# Mutations in a minibinder against an XpsR family transcriptional regulator

The target was an XpsR family transcriptional regulator from Cupriavidus.

Target sequence: MERWQSHQKIARIMSAARAQVFKTAVGEQDWKHYFDHHLYAPHGAEFKLSLFPLPARLVNQTAWSKAFRGQPELLPRQRYLDLCRGGRRFAFIDAIRRRWKPKVVICLGERHTDDFVQAFDLANARATDHVLQPADQPKSLRVLERDGTTWLICPALAGPAGLMSDVLLDAMGQYLTRWLRPDDFRGHSADAEEPIARRPCVMASVDR

Starting binder, the first reference: MSDFMKLSEKQLDAVFMIIDMGHEKNTKKKLKELIEKVKEAIKKEKNEPLKNVLKYVLKLFEEEL

Predicted structure:
């Protein structure tokens, strides 16, 4: 999936949420405007991170080995994954979540549930299911709650089991309004001076 | 041993935050702006392992353009 397609889908989710909290119609230009002007704004509604932050643009080990030649702690790629899981990256992610206390963390890709559970320390969290059924093909979300934060483990943004349609992306955004309020969107200003602002929503993915 | 392993915990957290900031750059213009800020940080950085890691991050961002 192209880098821009995932950002566009996230903008569509967030634009649908924004439209619903302000009780406006969702239009084609609304998500494009959100993508161009609001997505990831410093005082806006969402922040994006990955569990494994070093990029792997090619999926095979040859590309990884070439990119990280001379960095033995990252070779093979499995060692890098274990390093992240073993504390450095996952511990950082959970520390940020505990400090910033977002309202919602959207975990992109239900097949990666074990990694999200480990990264956010969710083994003992209260868990329920929610079904998005805006059309004939329903999609399930796993809803976990802990310490005032809600995690939504959802389908990936791509692939046959994913959030493949605009209707599903809109439904996801509408569902977020259970936690998001108009004030969560009021800070779409480019003039913020803080290096990293707390944002009510986190988009968490496994890879870049 | 890699330069990543020579970083303090706080330094590594800062590097990961910079990588996350790059992940949020959804246009080439925004990514180019971040690249220039990383170049300036590299010029000012005196800690050699951190400087080398930042150079590595810079190359990763430049490959995305």
């Amino acid at each position: 999936m192209e880098r821009w397609q995932s950002h566009q889908k996230i903008a569509r989710i967030m634009s649908a949420a924004r439209a619903q909290v302000f009780k406006t119609a969702v239009g084609e230009q609304d998500w494009k405007h959100y993508f161009d002007h609001h997505l990831y704004a410093p005082h806006g509604a969402e922040f994006k991170l990955s569990l494994f932050p070093l990029p792997a643009r090619l999926v095979n080990q040859t590309a990884w080995s070439k990119a990280f030649r001379g960095q033995p702690e990252l070779l093979p790629r499995q060692r890098y994954l274990d390093l992240c899981r073993g504390g450095r990256r996952f511990a950082f992610i959970d520390a940020i979540r505990r400090r910033w206390k977002p309202k919602v963390v959207i975990c992109l890709g239900e097949r990666h549930t074990d990694d999200f559970v480990q990264a956010f320390d969710l083994a003992n969290a209260r868990a329920t299911d929610h079904v998005l059924q805006p059309a004939d093909q329903p999609k399930s979300l796993r809803v976990l709650e802990r310490d005032g934060t809600t995690w939504l483990i959802c389908p990936a943004l791509a692939g046959p089991a994913g959030l493949m349609s605009d209707v599903l992306l809109d439904a996801m955004g509408q569902y977020l309004t259970r936690w998001l309020r108009p004030d969560d969107f009021r800070g779409h200003s480019a003039d913020a001076e803080e290096p990293i602002a707390r944002r009510p929503c986190v988009m968490a993915s496994v890879d870049r | 041993m890699s330069d990543f392993m020579k970083l303090s915990e706080k330094q590594l957290d800062a590097v990961f935050m910079i990588i996350d900031m790059g992940h949020e750059k959804n246009t080439k213009k925004k990514l180019k702006e971040l690249i220039e800020k990383v170049k300036e940080a590299i010029k000012k950085e005196k800690n050699e392992p951190l400087k080398n890691v930042l150079k590595y991050v810079l190359k990763l961002f430049e490959e995305e353009l």

Every structure and binding effect described here was predicted by computation rather than measured.

## 1. His23Tyr

Binder His23 hydrogen-bonded to target Lys48 and lay against Arg208. His23Tyr seemed to leave predicted affinity about intact, and was not retained. Tyrosine gave up Lys48 but reached target Pro55 and hydrogen-bonded to Arg57, probably an even exchange.

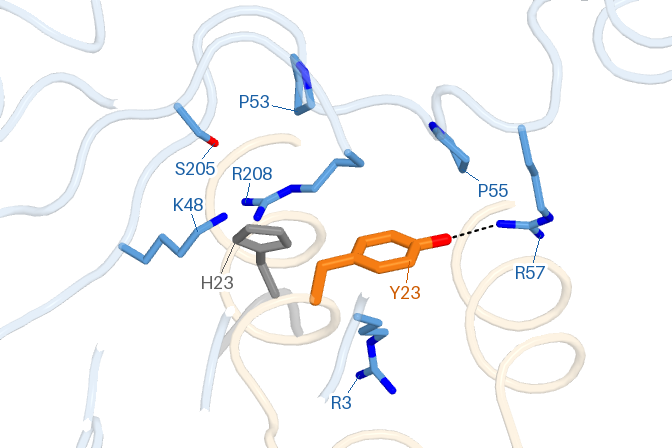
His23Tyr, with the old side chain gray, the new one orange, and target residues including Lys48, Pro55 and Arg57 blue. Dashes in these pictures mark polar contacts in a single prediction; some don't hold up in repeat predictions, and the text doesn't count them.

## 2. Thr27Trp and Glu63Trp

Binder Thr27 grazed target Trp4, and Glu63 formed a salt bridge with target Arg57. With tryptophan at both positions, the variant was predicted to bind less strongly than the reference. No reliable pose emerged, so lost charge pairing and excess bulk remained only possible explanations.

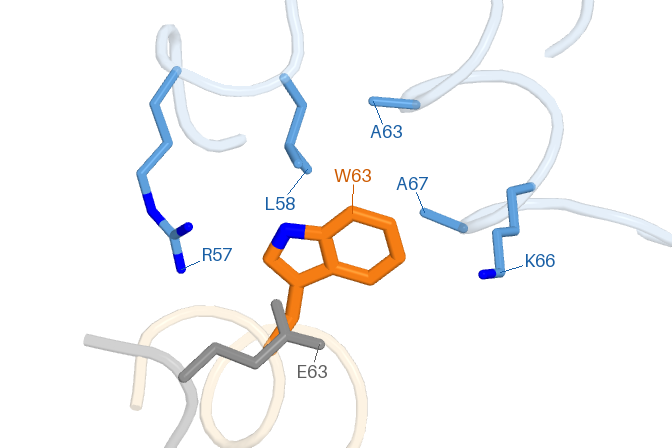
Glu63Trp with target Arg57, Leu58 and Lys66.

## 3. Met21Ile and Glu24Ala

Binder Met21 had no steady partner. Glu24 touched target Tyr40 and Phe47, hydrogen-bonded to the Lys48 backbone and paired with Arg199. Together, Met21Ile and Glu24Ala made modelled binding far better, and this variant became the reference.

Ile21 met target Ile196, while Ala24 kept only the aromatic contacts. Nearby, binder Met17 reached target Leu49, and binder Asp20 bonded to the target's Ser50 backbone. A small, uncharged residue beside the rings may have let the helix seat better, although neither mutation was tested alone.

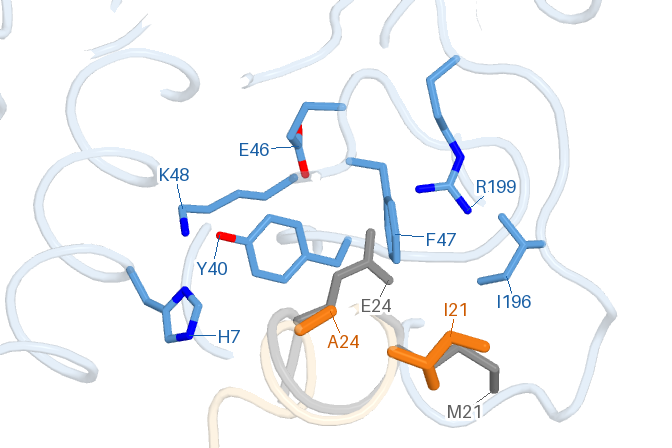
Glu24Ala and Met21Ile with target Tyr40, Phe47, Ile196 and Arg199.

## 4. Ile21Met and Lys25Ser

Binder Ile21 rested on target Ile196, and the backbone of loop residue Lys25 bonded to target Arg3. Ile21Met with Lys25Ser was a gain for predicted binding, and both were carried forward.

Met21 held the Ile196 contact, Ser25 had no steady partner, and binder Asn26 gained target Tyr40. Serine may have eased the fit of the loop. Isoleucine proved dispensable here, pointing indirectly to Ala24 as the source of the previous gain.

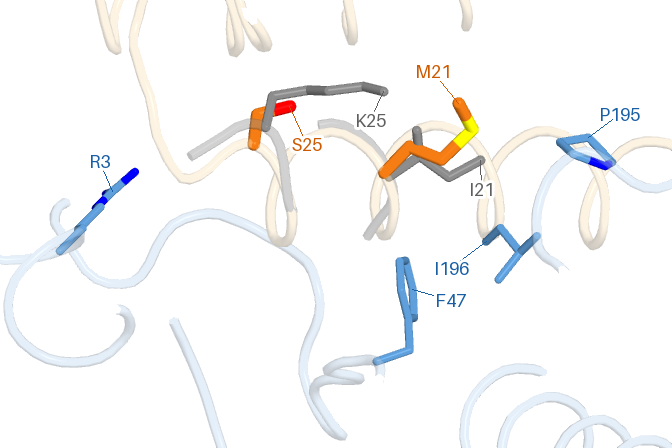
Ile21Met and Lys25Ser with target Arg3, Phe47 and Ile196.

## 5. Lys30Leu and Tyr56Ile

Binder Lys30 hydrogen-bonded to the target's Leu39 backbone, and Tyr56 lay against target Phe68. With Lys30Leu and Tyr56Ile, the computed interface bound far worse. Leu30, whose side chain cannot donate a hydrogen bond, lost contact, while Ile56 still touched Phe68. Either the missing bond or the lost aromatic pairing could have been responsible.

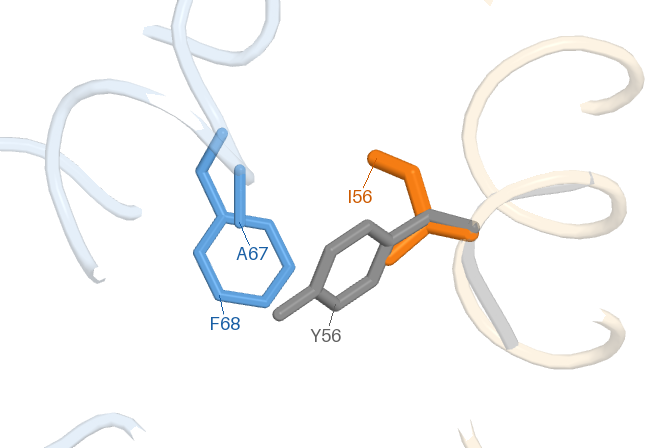
Tyr56Ile with target Ala67 and Phe68, the old binder laid onto the new pose.

## 6. Phe4His and Glu63Tyr

Binder Phe4 only brushed target Gln71, whereas Glu63 paired with target Arg57. Predicted binding of the Phe4His and Glu63Tyr variant was weaker than that of the reference. Neither new residue held a contact, and the binder shifted. As in variant 2, loss of the salt bridge was a plausible cause, though not an isolated one.

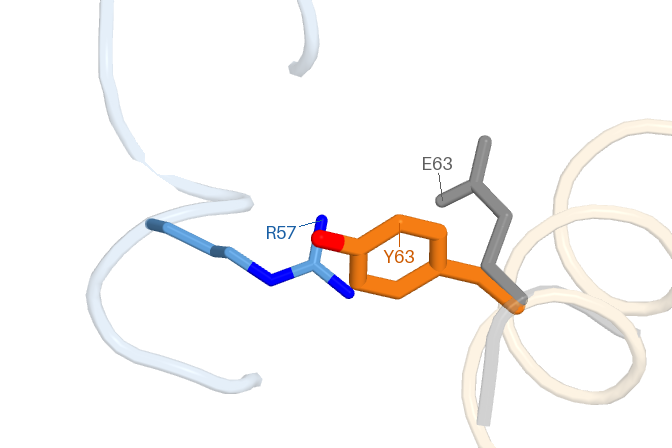
Glu63Tyr with target Arg57, the old binder superimposed on the new pose.

## 7. Ile19Val

Binder Ile19, in the second helix, rested on target Pro53. Ile19Val appeared to diminish predicted affinity. Valine still reached Pro53, but the pose moved and binder Ser2 and Met5 lost target Glu73. The extra carbon of isoleucine probably helped set the spacing between the proteins.

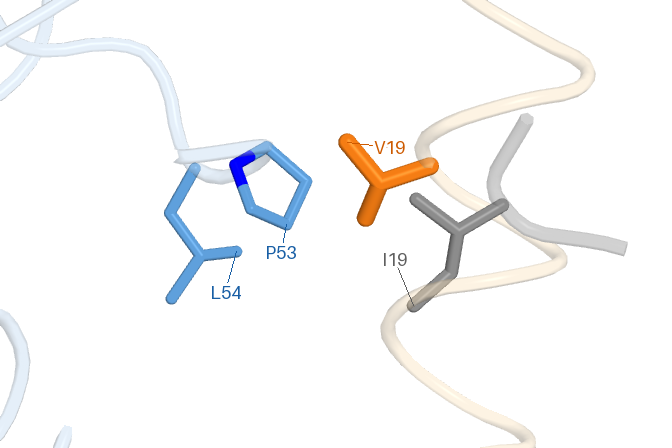
Ile19Val with target Pro53 and Leu54.

## 8. Ser2Trp and Gly22Tyr

Binder Ser2 touched target Gln71 and hydrogen-bonded to Glu73; Gly22 scarcely met target Arg208. The variant carrying Ser2Trp and Gly22Tyr was expected to bind less strongly than the reference. Trp2 engaged target Gln71 and Tyr22 target Arg3, but position 2 no longer bonded to Glu73. The added aromatic surface apparently did not compensate for replacing the small residues.

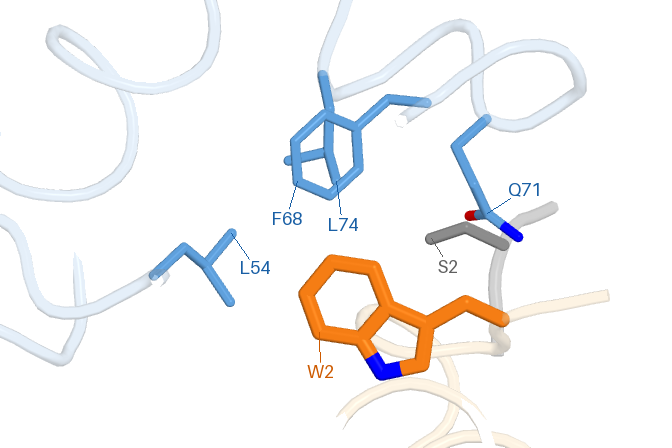
Ser2Trp with target Phe68, Gln71 and Leu74, the old binder laid onto the new pose.

## 9. Ser2Asn and Phe4Thr

In the binder's first helix, Ser2 engaged target Gln71 and Glu73, and Phe4 skimmed Gln71. Ser2Asn and Phe4Thr made modelled binding worse. Neither replacement found a steady partner, the pose changed, and binder Met5 left target Glu73, suggesting that this helix had helped orient the binder.

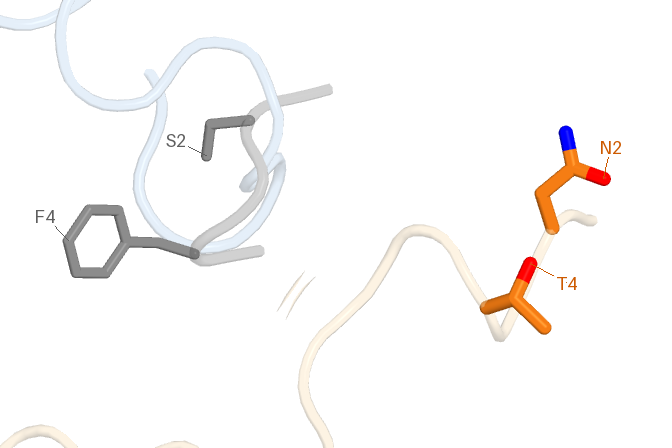
Ser2Asn and Phe4Thr, the old binder laid onto the new pose, with no target residue close enough to draw.

## 10. Phe4Gln and Asp20Tyr

Binder Phe4 lay at the edge of target Gln71, while Asp20 touched target Leu49 and formed a salt bridge with Arg89. Phe4Gln with Asp20Tyr was a large loss for predicted binding. The binder moved, and Gln4 had no lasting contact. Tyr20 spread over target Leu49, Ser50 and Pro53, but its hydrogen bond to Arg89 was probably a poor substitute for a charge pair.

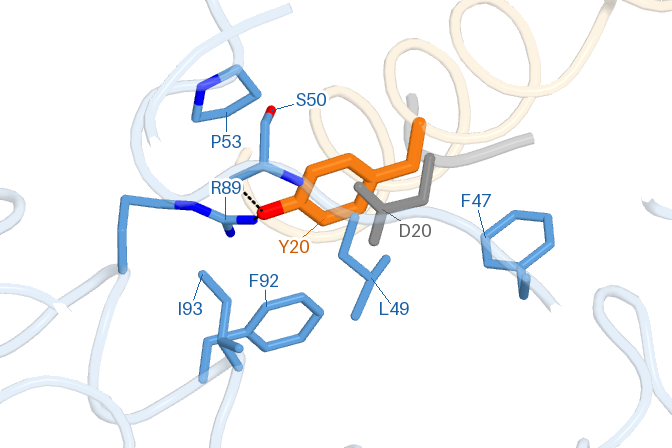
Asp20Tyr with target Leu49, Ser50, Pro53 and Arg89.

## 11. Asp20Tyr

Binder Asp20, the partner of target Arg89, was next mutated alone. For Asp20Tyr, the computed interface bound far worse. The ring made extensive contact with target Phe47, Leu49, Ser50, Pro53 and Phe92, but the salt bridge was gone. This mutation therefore sufficed for a large loss, probably because packing could not replace the charge.

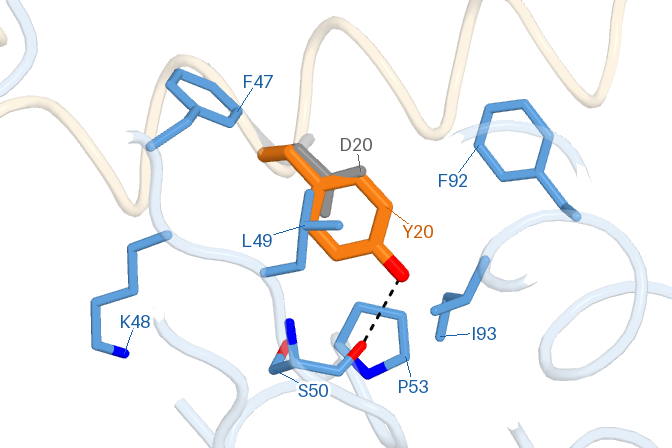
Asp20Tyr with target Phe47, Leu49, Ser50 and Phe92.

## 12. Leu12Ile and Asn26Glu

Binder Leu12 leaned on target Arg88. Asn26 sat among target His7, Phe35, Leu39 and Tyr40, hydrogen-bonding to the Phe35 backbone. With Leu12Ile and Asn26Glu, predicted binding was far weaker than that of the reference.

Both residues kept their neighbours, but the hydrogen bond disappeared. Glutamate cannot donate to a backbone carbonyl, and its charge may have been costly in this largely nonpolar site. A contribution from Ile12 could not be excluded.

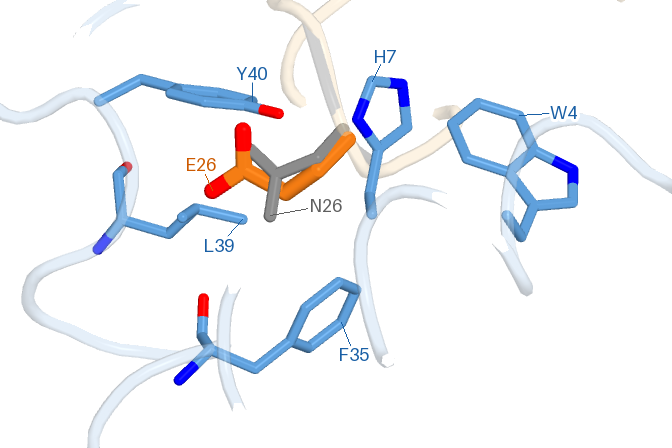
Asn26Glu with target His7, Phe35, Leu39 and Tyr40.

## 13. Asp20Leu

Binder Asp20, which met target Leu49 and Arg89, was exchanged for a nonpolar residue of similar shape. Asp20Leu seemed to reduce predicted affinity sharply. The pose was too uncertain to assign contacts, but alongside the tyrosine variants, the result suggested that lost charge mattered more than added bulk.

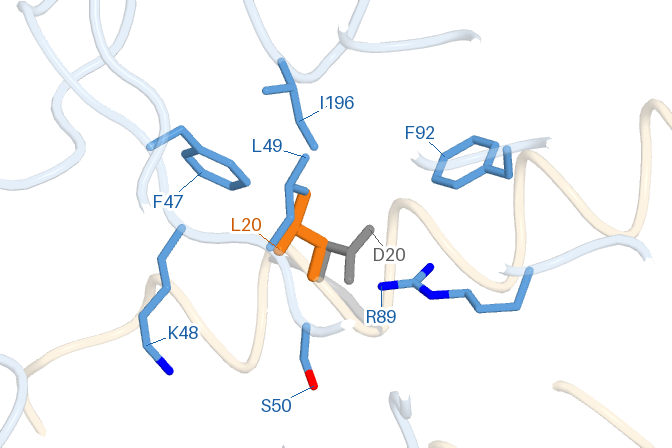
Asp20Leu laid onto the earlier design's pose, with target Phe47, Leu49 and Arg89.

## 14. Asn26Tyr and Glu64Met

Binder Asn26 bonded to the target's Phe35 backbone, and Glu64 paired with target Arg3 and Arg208. The Asn26Tyr and Glu64Met variant was computed to bind less strongly than the reference. Tyr26 preserved the packing and the bond to Phe35, whereas Met64 hardly reached Arg3. The lost salt bridges offered one explanation; tyrosine might also have disturbed its surroundings, since binder Lys30 released target Leu39.

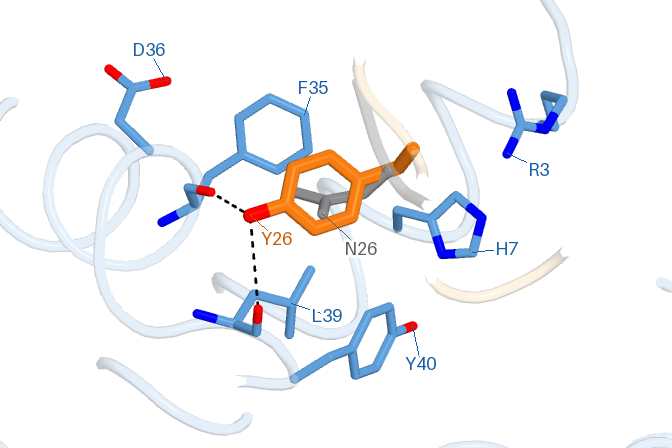
Asn26Tyr with target His7, Phe35, Leu39 and Tyr40.

## 15. Ile19Val and Lys30Arg

Binder Ile19 contacted target Pro53, and Lys30 bonded to the target's Leu39 backbone. Ile19Val and Lys30Arg made modelled binding worse. Both contacts survived, although binder Phe16 moved from target Arg88 and Phe92 toward Pro53, Leu54 and Tyr80. Ile19Val had been unfavorable alone and could have accounted for the decline.

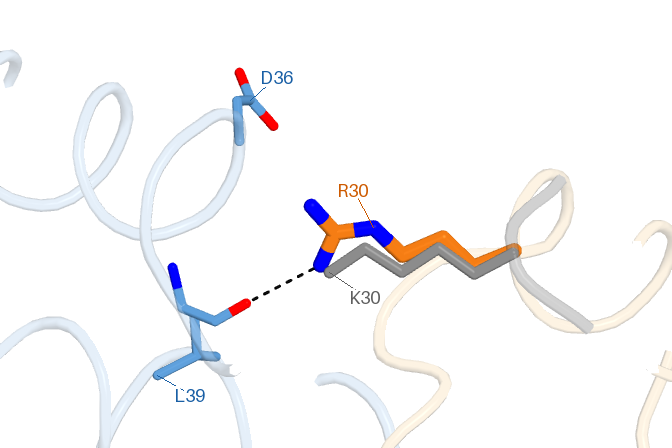
Lys30Arg with target Asp36 and Leu39.

## 16. Leu12Gln

Binder Leu12, in the second helix, lay against target Arg88. Leu12Gln was a gain for predicted binding and was retained. Gln12 hydrogen-bonded to Arg88, and binder Lys28 gained target Trp4, although binder Glu9 lost its salt bridge to Arg88. An amide able to accept a hydrogen bond probably suited the arginine better than a hydrocarbon did.

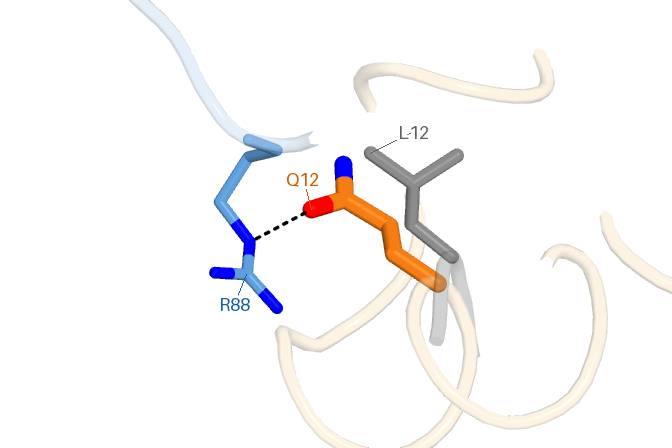
Leu12Gln with target Arg88.

## What the target favored

The best design was variant 16, which differed from the start by Leu12Gln, Glu24Ala and Lys25Ser. It was predicted to bind far better than the starting binder, with a confidently modelled interface.

Final binder sequence: MSDFMKLSEKQQDAVFMIIDMGHASNTKKKLKELIEKVKEAIKKEKNEPLKNVLKYVLKLFEEEL

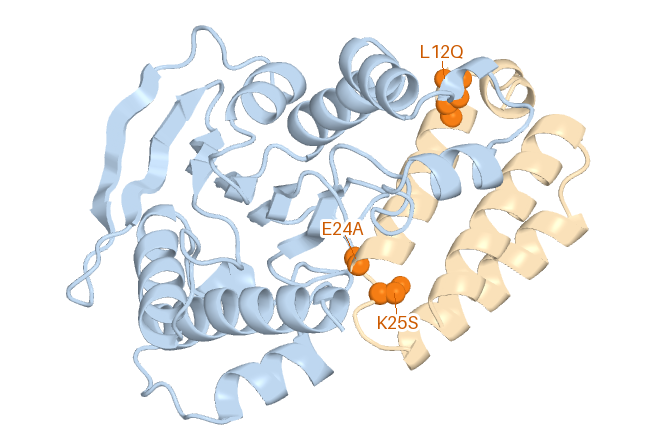
The final complex, with the target pale blue, the binder pale orange, and side chains that differ from the start as orange spheres.

The binder's second helix and the following loop carried much of the interface. There the predictions favored polar partners for the target's arginines: acidic Asp20 for Arg89 and the Gln12 amide for Arg88. They preferred isoleucine to valine at position 19, against target Pro53, while binder Phe16 and Met17, never mutated, supplied nonpolar contact with target Phe92.

With less certainty, because the mutations came in pairs, the predictions favored small residues at binder positions 24 and 25, hydrogen-bond donors at 26 and 30, an aromatic ring at 56, and acids at 63 and 64 facing target Arg57, Arg3 and Arg208. They argued against an acid at 26 and large rings in place of Ser2 and Gly22. Most clearly, they disfavored trading the charge of Asp20 for hydrophobic bulk, even when that trade added contacts.